Q: A histidine sits on a helix at this site, among hydrophobic side chains and beside an exposed strand edge. What protein is it part of?

A: The target is Late endosomal/lysosomal adaptor and MAPK and MTOR activator 5 from Diversisporales, possibly just one domain of it. All structures and binding outcomes here are computed, not measured.

Q: Take these sequences.

Target: MFSGKNKRSVMGRQRRTLGFTQRMETAVISVLESLIKTDGVKGVLIADEHGLCLGALGKANPNCSGIIREIATHAKSLNDDSNSQQLLTIKIEANNSTILIRNDGNKTLAVFK

Starting minibinder, 66 residues: MSKEEIIKIIIDKGIKKLPEGEKKLFEKRFEELLKKLFPSEFRFIIILEFKNKKIKLDIPAEKKNN

This is the structural model for those sequences.
């Protein structure tokens, strides 16, 4: 009828038994894996609303997630609409670097090209 | 070779109108963040897209008059 809950206390990601919150992070990683395969993409990173790195692949340094979020938050302040759900896209071009940042109010995605 | 990094426009529709001093502070903060991300870069062209508006920033802003 019902099962013991004991197995949850032992199960980590190595057992492939995913908790509710772990499923969300796995879905994020799957998106990043798709993006990293896109032509011209050298790295991808996604950060949460606190600047915590939720995932990074390729030439994306996870330690930059806070800076990435700050860039998105700073750019968003130019928008007179305080709609936190508004999609913001930021393209940054420098001599040797290009980064695309998308922010939807809660998550910040960075694509390094 | 010459960098055709010509000063570019800002499309300022639907964005905050900043006094010149606050605009400078805003851009300096942007530069500080970008330099942390790309320490060896010294000029950034930034395109912001909100909804259906585009804003272009050139940081540091450079005026190249011929």
């Amino acid at each position: 009828m019902f099962s013991g809950k004991n197995k949850r206390s032992v199960m980590g990601r190595q057992r492939r038994t995913l908790g509710f919150t772990q499923r969300m992070e796995t879905a994020v990683i799957s998106v990043l894996e798709s993006l990293i395969k896109t032509d011209g993409v050298k790295g991808v990173l996604i950060a949460d609303e606190h600047g915590l790195c939720l995932g990074a692949l390729g030439k994306a340094n996870p330690n930059c997630s806070g800076i990435i979020r700050e860039i998105a938050t700073h750019a968003k302040s130019l928008n007179d609409d305080s709609n936190s759900q508004q999609l913001l896209t930021i393209k940054i071009e420098a001599n040797n670097s290009t980064i695309l940042i998308r922010n939807d109010g809660n998550k910040t995605l960075a694509v390094f090209k | 070779m010459s960098k055709e990094e010509i000063i570019k426009i800002i499309i300022d529709k639907g964005i905050k109108k900043l006094p010149e001093g606050e605009k400078k502070l805003f851009e300096k903060r942007f530069e500080e963040l970008l330099k942390k991300l790309f320490p060896s870069e010294f000029r950034f062209i930034i395109i912001l897209e909100f909804k259906n508006k585009k804003i272009k920033l050139d940081i540091p802003a450079e005026k190249k008059n011929n």

How do they meet?

A: The binder's second helix lies against the target helix bearing that histidine, His74. Its first strand pairs with the target's Thr89, Lys91 and Glu93. In our discussion, residues numbered 64 and above are the target's, and lower ones the binder's. Each step edits the parent, the best design so far.

Q: What comes of leucine 33 to methionine, glutamate 41 to threonine, phenylalanine 44 to leucine and leucine 57 to methionine?

A: A large predicted loss, with no reliable pose. In the parent, Leu33 rests against Glu70, Ile71 and His74, Phe44 covers Ala94, and Leu57 only grazes Leu78. Glu41 hydrogen-bonds to Asn95, Asn96 and Ser97, which threonine may be too short to reach.

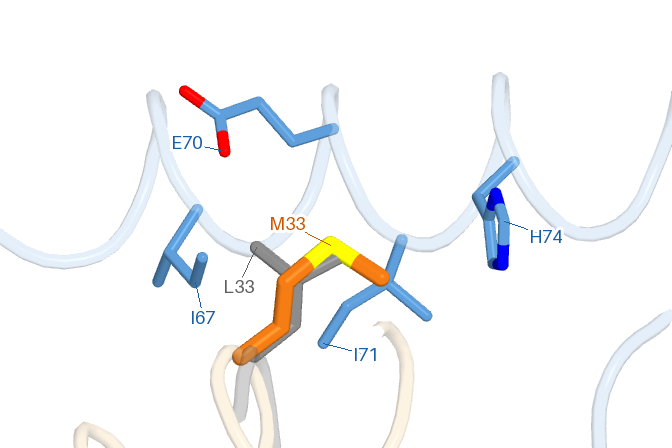
Leucine 33 to methionine near target Ile67, Glu70, Ile71 and His74, with the old side chain gray, the new orange and the target blue. Dashes in these pictures mark polar contacts in a single prediction; the text counts only contacts that most of the models share.

Q: Phenylalanine 26 to leucine, with lysine 36 to isoleucine?

A: Predicted binding is far weaker, and the binder's placement becomes uncertain. Both positions are on the second helix, where Phe26 covers His74 and Leu78 and Lys36 leans on Ile67. Leucine lacks a flat ring to lay against the histidine, which may matter.

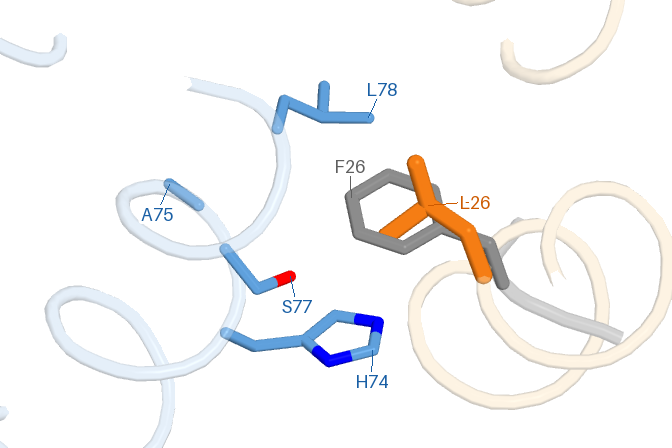
Phenylalanine 26 to leucine, overlaid on the earlier pose, near target His74 and Leu78.

Q: Phenylalanine 44 to aspartate, isoleucine 45 to histidine and leucine 48 to methionine?

A: The variant ranks much lower and has no dependable pose. These strand residues normally touch Ala94, pair with Glu93, and fit against Ala75 and Ile90, respectively. Aspartate puts charge on a nonpolar contact and is a poor strand former, so it is a plausible culprit.

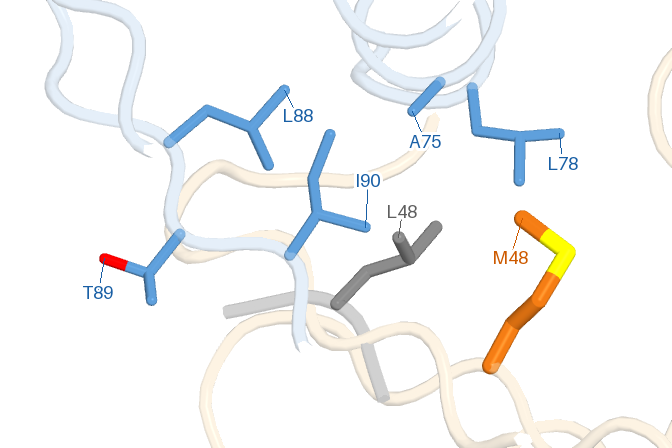
Leucine 48 to methionine, overlaid on the earlier pose, near target Ala75 and Ile90.

Q: Glutamate 41 to aspartate and phenylalanine 50 to tyrosine?

A: The pair is predicted to impair binding. The shorter Asp41 keeps a hydrogen bond to the Asn95 backbone but loses those to Asn96 and Ser97. Tyr50, just past the strand, gains one to the Ala75 backbone and gives up contact with Lys76. Either edit could carry the cost.

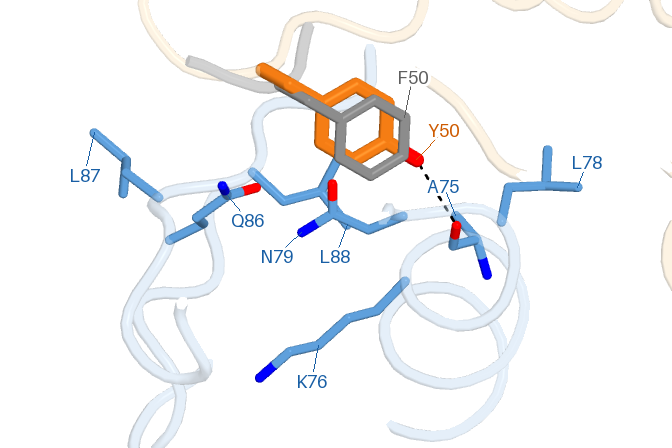
Phenylalanine 50 to tyrosine near target Ala75, Lys76, Asn79 and Leu88.

Q: Glycine 14 to aspartate, isoleucine 45 to valine, isoleucine 46 to threonine and glutamate 49 to aspartate?

A: Predicted binding drops sharply, leaving no trustworthy pose. Gly14 lies in a loop near Asp80, where another acid could be repelled. Threonine makes the contact with Ile92 more polar, while aspartate may destabilize the strand where it pairs with Thr89.

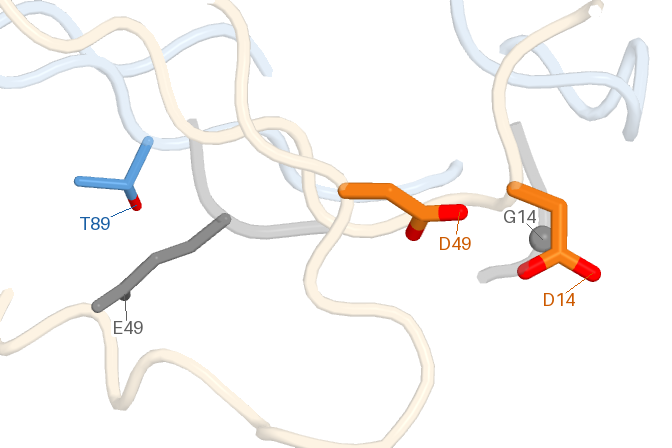
Glycine 14 and glutamate 49 to aspartate, overlaid on the earlier pose, with target Thr89.

Q: Phenylalanine 26 to leucine, arginine 29 to alanine, arginine 43 to phenylalanine and isoleucine 47 to leucine?

A: They give a large predicted loss, and the pose is unresolved. Phe26 and Arg29 both cover His74 in the parent, so shrinking them may leave it exposed. Arg29's salt bridge to Glu70 cannot survive either. Arg43 hardly meets the target, and Ile47 pairs with Lys91 through its backbone.

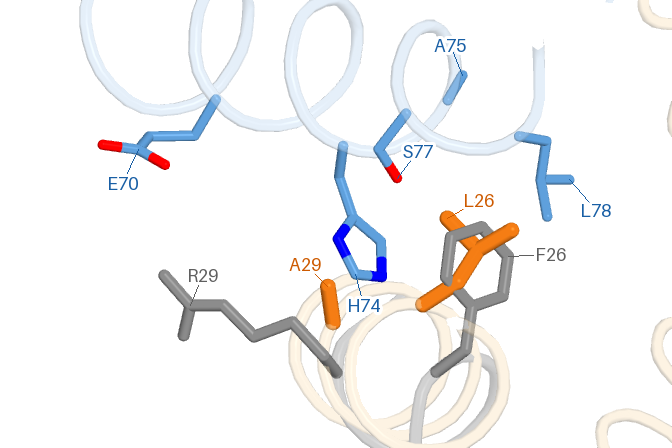
Phenylalanine 26 to leucine and arginine 29 to alanine, overlaid on the earlier pose, near target Glu70, His74 and Leu78.

Q: Arginine 29 to phenylalanine and glutamate 49 to lysine?

A: This ranks far lower, without a convincing pose. A rigid ring may fit poorly beside Glu70 and His74, and Lys49 reverses a charge on the strand facing Thr89. The old contacts do not settle which matters.

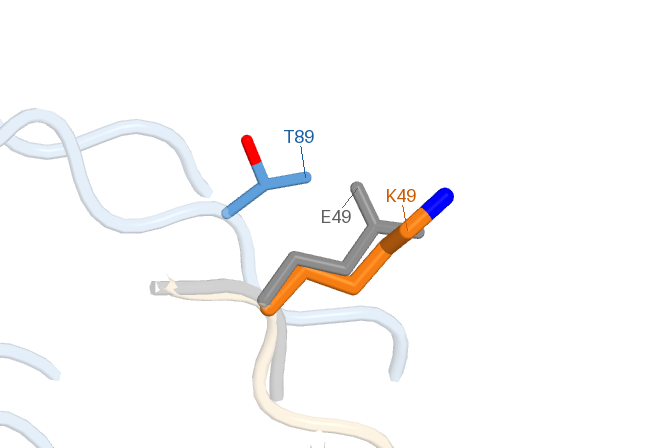
Glutamate 49 to lysine beside target Thr89.

Q: Glutamate 41 to histidine, leucine 48 to valine and glutamate 49 to serine?

A: Predicted binding is much weaker, and no clear pose emerges. Histidine may not reproduce Glu41's hydrogen bonds, valine has less reach toward Ala75 and Ile90, and serine favors the strand only weakly.

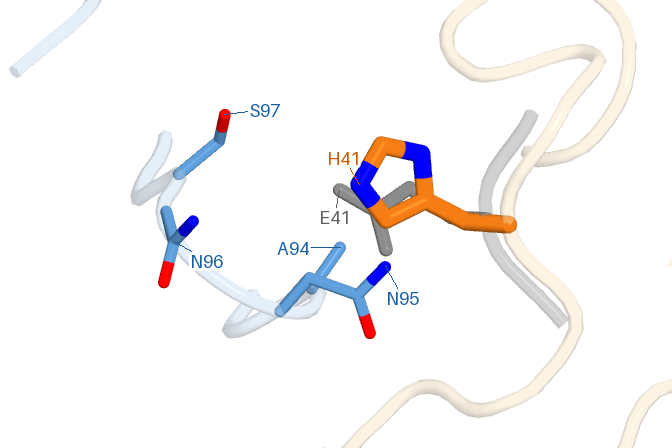
Glutamate 41 to histidine near target Ala94, Asn95, Asn96 and Ser97.

Q: Phenylalanine 26 to tyrosine, leucine 37 to isoleucine, isoleucine 46 to valine and leucine 48 to isoleucine?

A: A predicted gain, and this becomes the parent. Tyr26 keeps a ring on His74 and Leu78 and adds a hydrogen bond to the His74 backbone. Ile37, at the helix end, adds Ile67 and Ile99 to its contacts with Cys64 and Ile68. Val46 still meets Ile92, while Ile48 keeps Ala75 but loses Ile90. A better hydrophobic fit is plausible, though no edit is isolated.

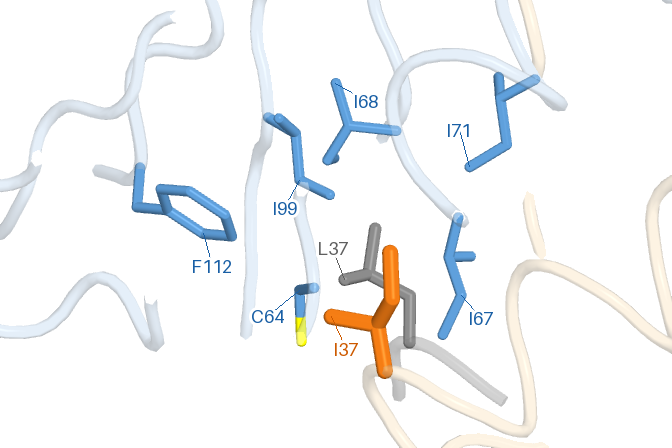
Leucine 37 to isoleucine among target Cys64, Ile67, Ile68 and Ile99.

Q: Glutamate 31 to tyrosine and lysine 53 to tyrosine?

A: The design ranks higher, so both edits carry forward. Neither old side chain holds a steady target contact, nor does Tyr31. Tyr53, however, reaches from its loop to hydrogen-bond with Asn79 and the Asp80 backbone, making it the likelier contributor. Lys16 also gains a salt bridge to Asp80, while Tyr26 loses its hydrogen bonds to His74.

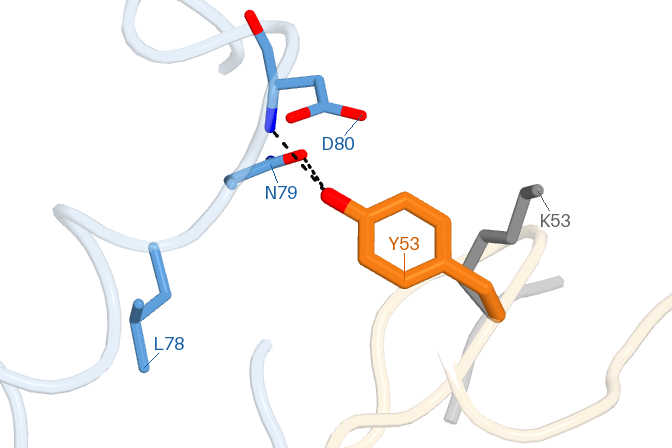
Lysine 53 to tyrosine beside target Leu78, Asn79 and Asp80.

Q: Arginine 29 to isoleucine, glutamate 49 to phenylalanine and lysine 56 to valine?

A: Predicted binding is stronger, making this the new parent. Ile29 stays against His74 without the salt bridge to Glu70, so that bridge appears dispensable. Phe49 keeps the backbone pairing with Thr89 and adds side-chain packing on it. Position 56, on the second strand, has no steady contact before or after.

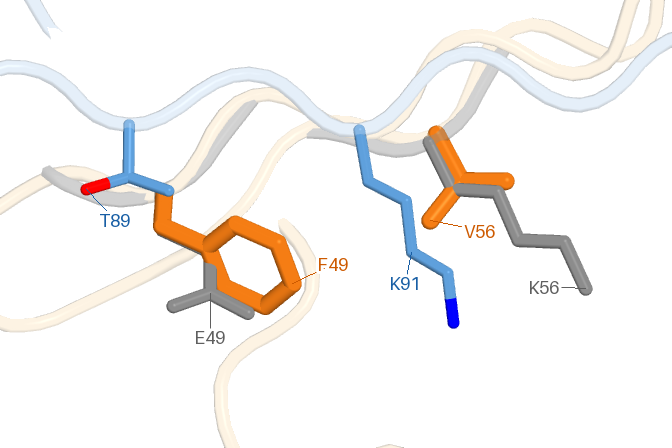
Glutamate 49 to phenylalanine and lysine 56 to valine, with target Thr89 and Lys91.

Q: Tyrosine 26 to threonine, isoleucine 37 to methionine, glutamate 41 to leucine and arginine 43 to glutamine?

A: The set is predicted to impair binding severely, and the pose is unreliable. It removes the ring over His74, reshapes the contact with Ile67 and Ile68, and leaves side chain 41 unable to hydrogen-bond to Asn95 and Asn96. Any of these could outweigh the edit at peripheral Arg43.

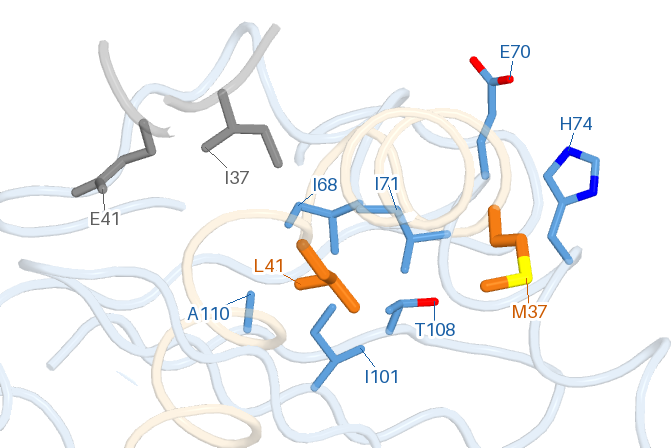
Isoleucine 37 to methionine and glutamate 41 to leucine, overlaid on the earlier pose, with target Ile68, Glu70, Ile71 and His74.

Q: Phenylalanine 38 to leucine and isoleucine 47 to leucine?

A: The predicted loss is large, with no settled pose. From the loop after the helix, Phe38 reaches Ser97, Ile99 and Phe112, and leucine may underfill that space. Position 47 pairs with Lys91 through its backbone, which leucine could also do.

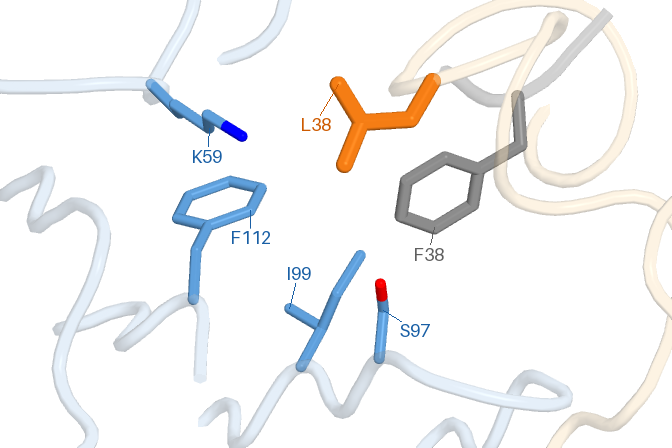
Phenylalanine 38 to leucine near target Ser97, Ile99 and Phe112.

Q: Tyrosine 26 to phenylalanine, glutamate 41 to aspartate and phenylalanine 49 to glutamate?

A: Predicted binding is about the same, and the parent stays. Phe26 still covers His74 and Leu78, suggesting the hydroxyl is optional. Asp41 retains its bond to Asn95 but not Asn96, and Glu49 keeps only the backbone pairing with Thr89. Aspartate 41 is tolerated here, so the earlier loss with it may reflect Tyr50 or the different parent.

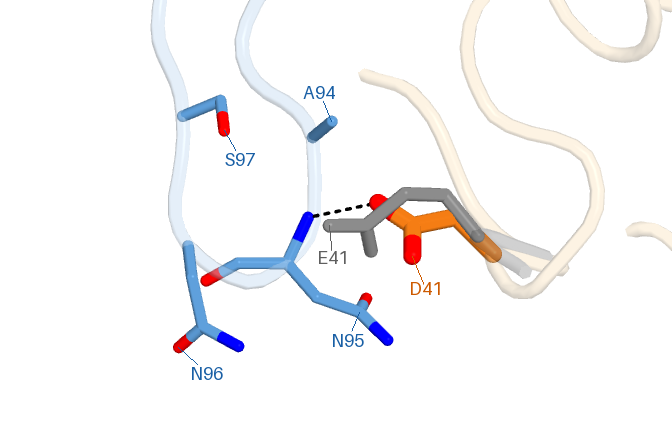
Glutamate 41 to aspartate near target Ala94, Asn95, Asn96 and Ser97.

Q: Tyrosine 26 to proline, leucine 34 to proline and isoleucine 55 to arginine?

A: This ranks far lower. Pro26 loses His74 and Leu78, although Pro34 still touches Ile71 and Ile92. Arg55 trades packing on Leu78 for a hydrogen bond to its backbone, and the Lys16 salt bridge disappears. Prolines lack the backbone hydrogen a helix needs, so strain may compound the lost contacts.

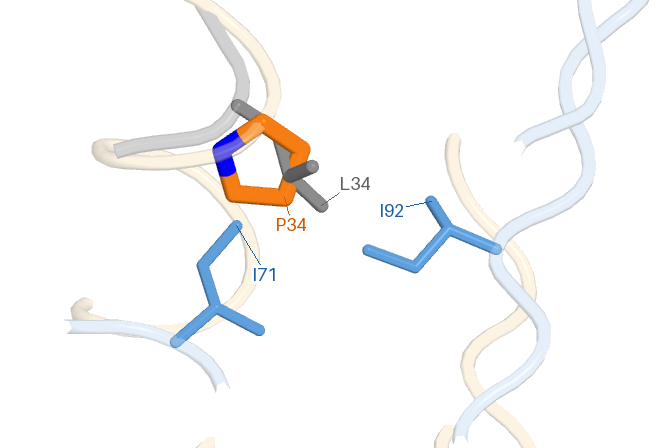
Leucine 34 to proline beside target Ile71 and Ile92.

Q: Lysine 36 to leucine and isoleucine 48 to histidine?

A: Predicted binding falls steeply, and the binder has no well-defined position. In this parent Ile48 nestles against Ala75 and Ile90, a nonpolar spot that probably suits histidine poorly. Replacing Lys36 beside Ile67 may also contribute.

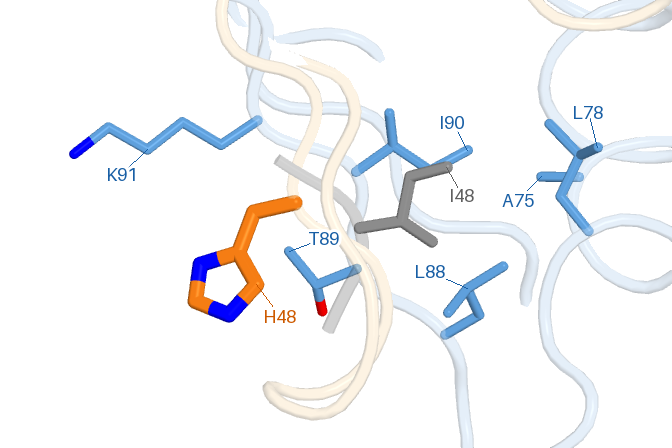
Isoleucine 48 to histidine near target Ala75, Leu88 and Ile90.

Q: Aspartate 12 to glutamate, arginine 43 to aspartate and isoleucine 47 to leucine?

A: The ranking is essentially unchanged, so the parent is kept. Position 12 stays clear of the target and position 43 only brushes it. Leu47 preserves the pairing with Lys91 and adds side-chain contact. That tolerance points to Leu38 as the likelier problem in their shared step.

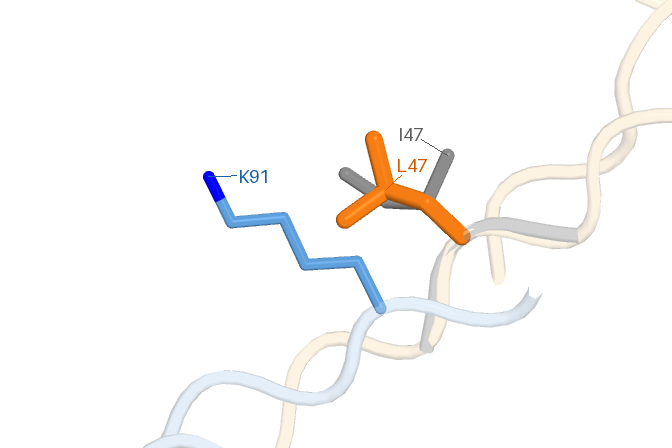
Isoleucine 47 to leucine beside target Lys91.

Q: Phenylalanine 30 to tryptophan and phenylalanine 49 to tyrosine?

A: A predicted loss. Tyr49 keeps the same contacts with Thr89. Trp30, in the middle of the helix, retains His74 and Ala75 but exchanges Ile71 for Leu78, suggesting that the larger ring fits less well.

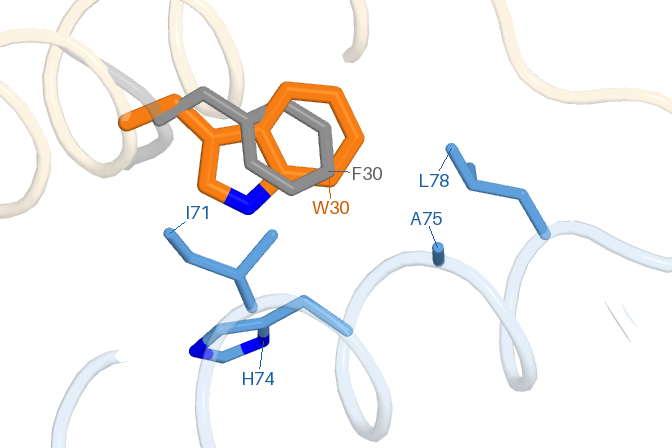
Phenylalanine 30 to tryptophan among target Ile71, His74, Ala75 and Leu78.

Q: Lysine 16 to tyrosine, phenylalanine 44 to valine, isoleucine 45 to glutamine and isoleucine 48 to serine?

A: Predicted binding is far weaker, with no credible pose. Tyrosine cannot make the salt bridge to Asp80, valine offers Ala94 less surface, and glutamine alters the strand opposite Glu93. Small, polar serine probably leaves a gap by Ala75 and Ile90.

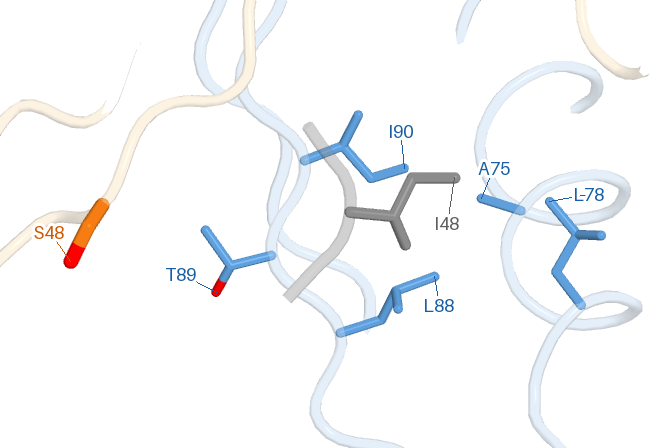
Isoleucine 48 to serine, overlaid on the earlier pose, near target Ala75 and Ile90.

Q: Which design ranks highest overall?

A: The one carrying Tyr26, Ile29, Tyr31, Ile37, Val46, Ile48, Phe49, Tyr53 and Val56. Its predicted binding is far stronger than the start's, and its interface is modelled with confidence.

Its sequence: MSKEEIIKIIIDKGIKKLPEGEKKLYEKIFYELLKKIFPSEFRFIVIIFFKNYKIVLDIPAEKKNN

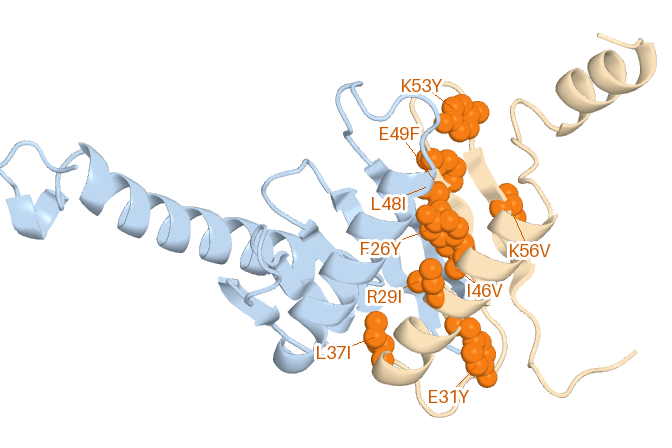
The final complex, with the target pale blue, the binder pale orange and side chains that differ from the start as orange spheres.

Q: What does this target want from a binder?

A: The predictions favor a hydrophobic helix face beside a paired strand. On the helix, they favor phenylalanine or tyrosine at 26 over His74 and Leu78, phenylalanine at 30, and aliphatic side chains at 33, 34 and 37 along Ile67, Ile68 and Ile71. Phe38 follows, reaching Ile99 and Phe112.

The strand should keep its backbone pairing through 45, 47 and 49, with Phe44 on Ala94 and branched nonpolar side chains at 46 and 48 facing Ile92, Ile90 and Ala75. At the edges, the favored designs have an acid at 41 for the Asn95 backbone, and Tyr53 and Lys16 for Asn79 and Asp80.

The predictions argue against helix prolines, losing the rings at 26 or 38, enlarging the ring at 30, and polar residues at 44, 46 or 48. Because every step combines edits, these preferences remain inferences.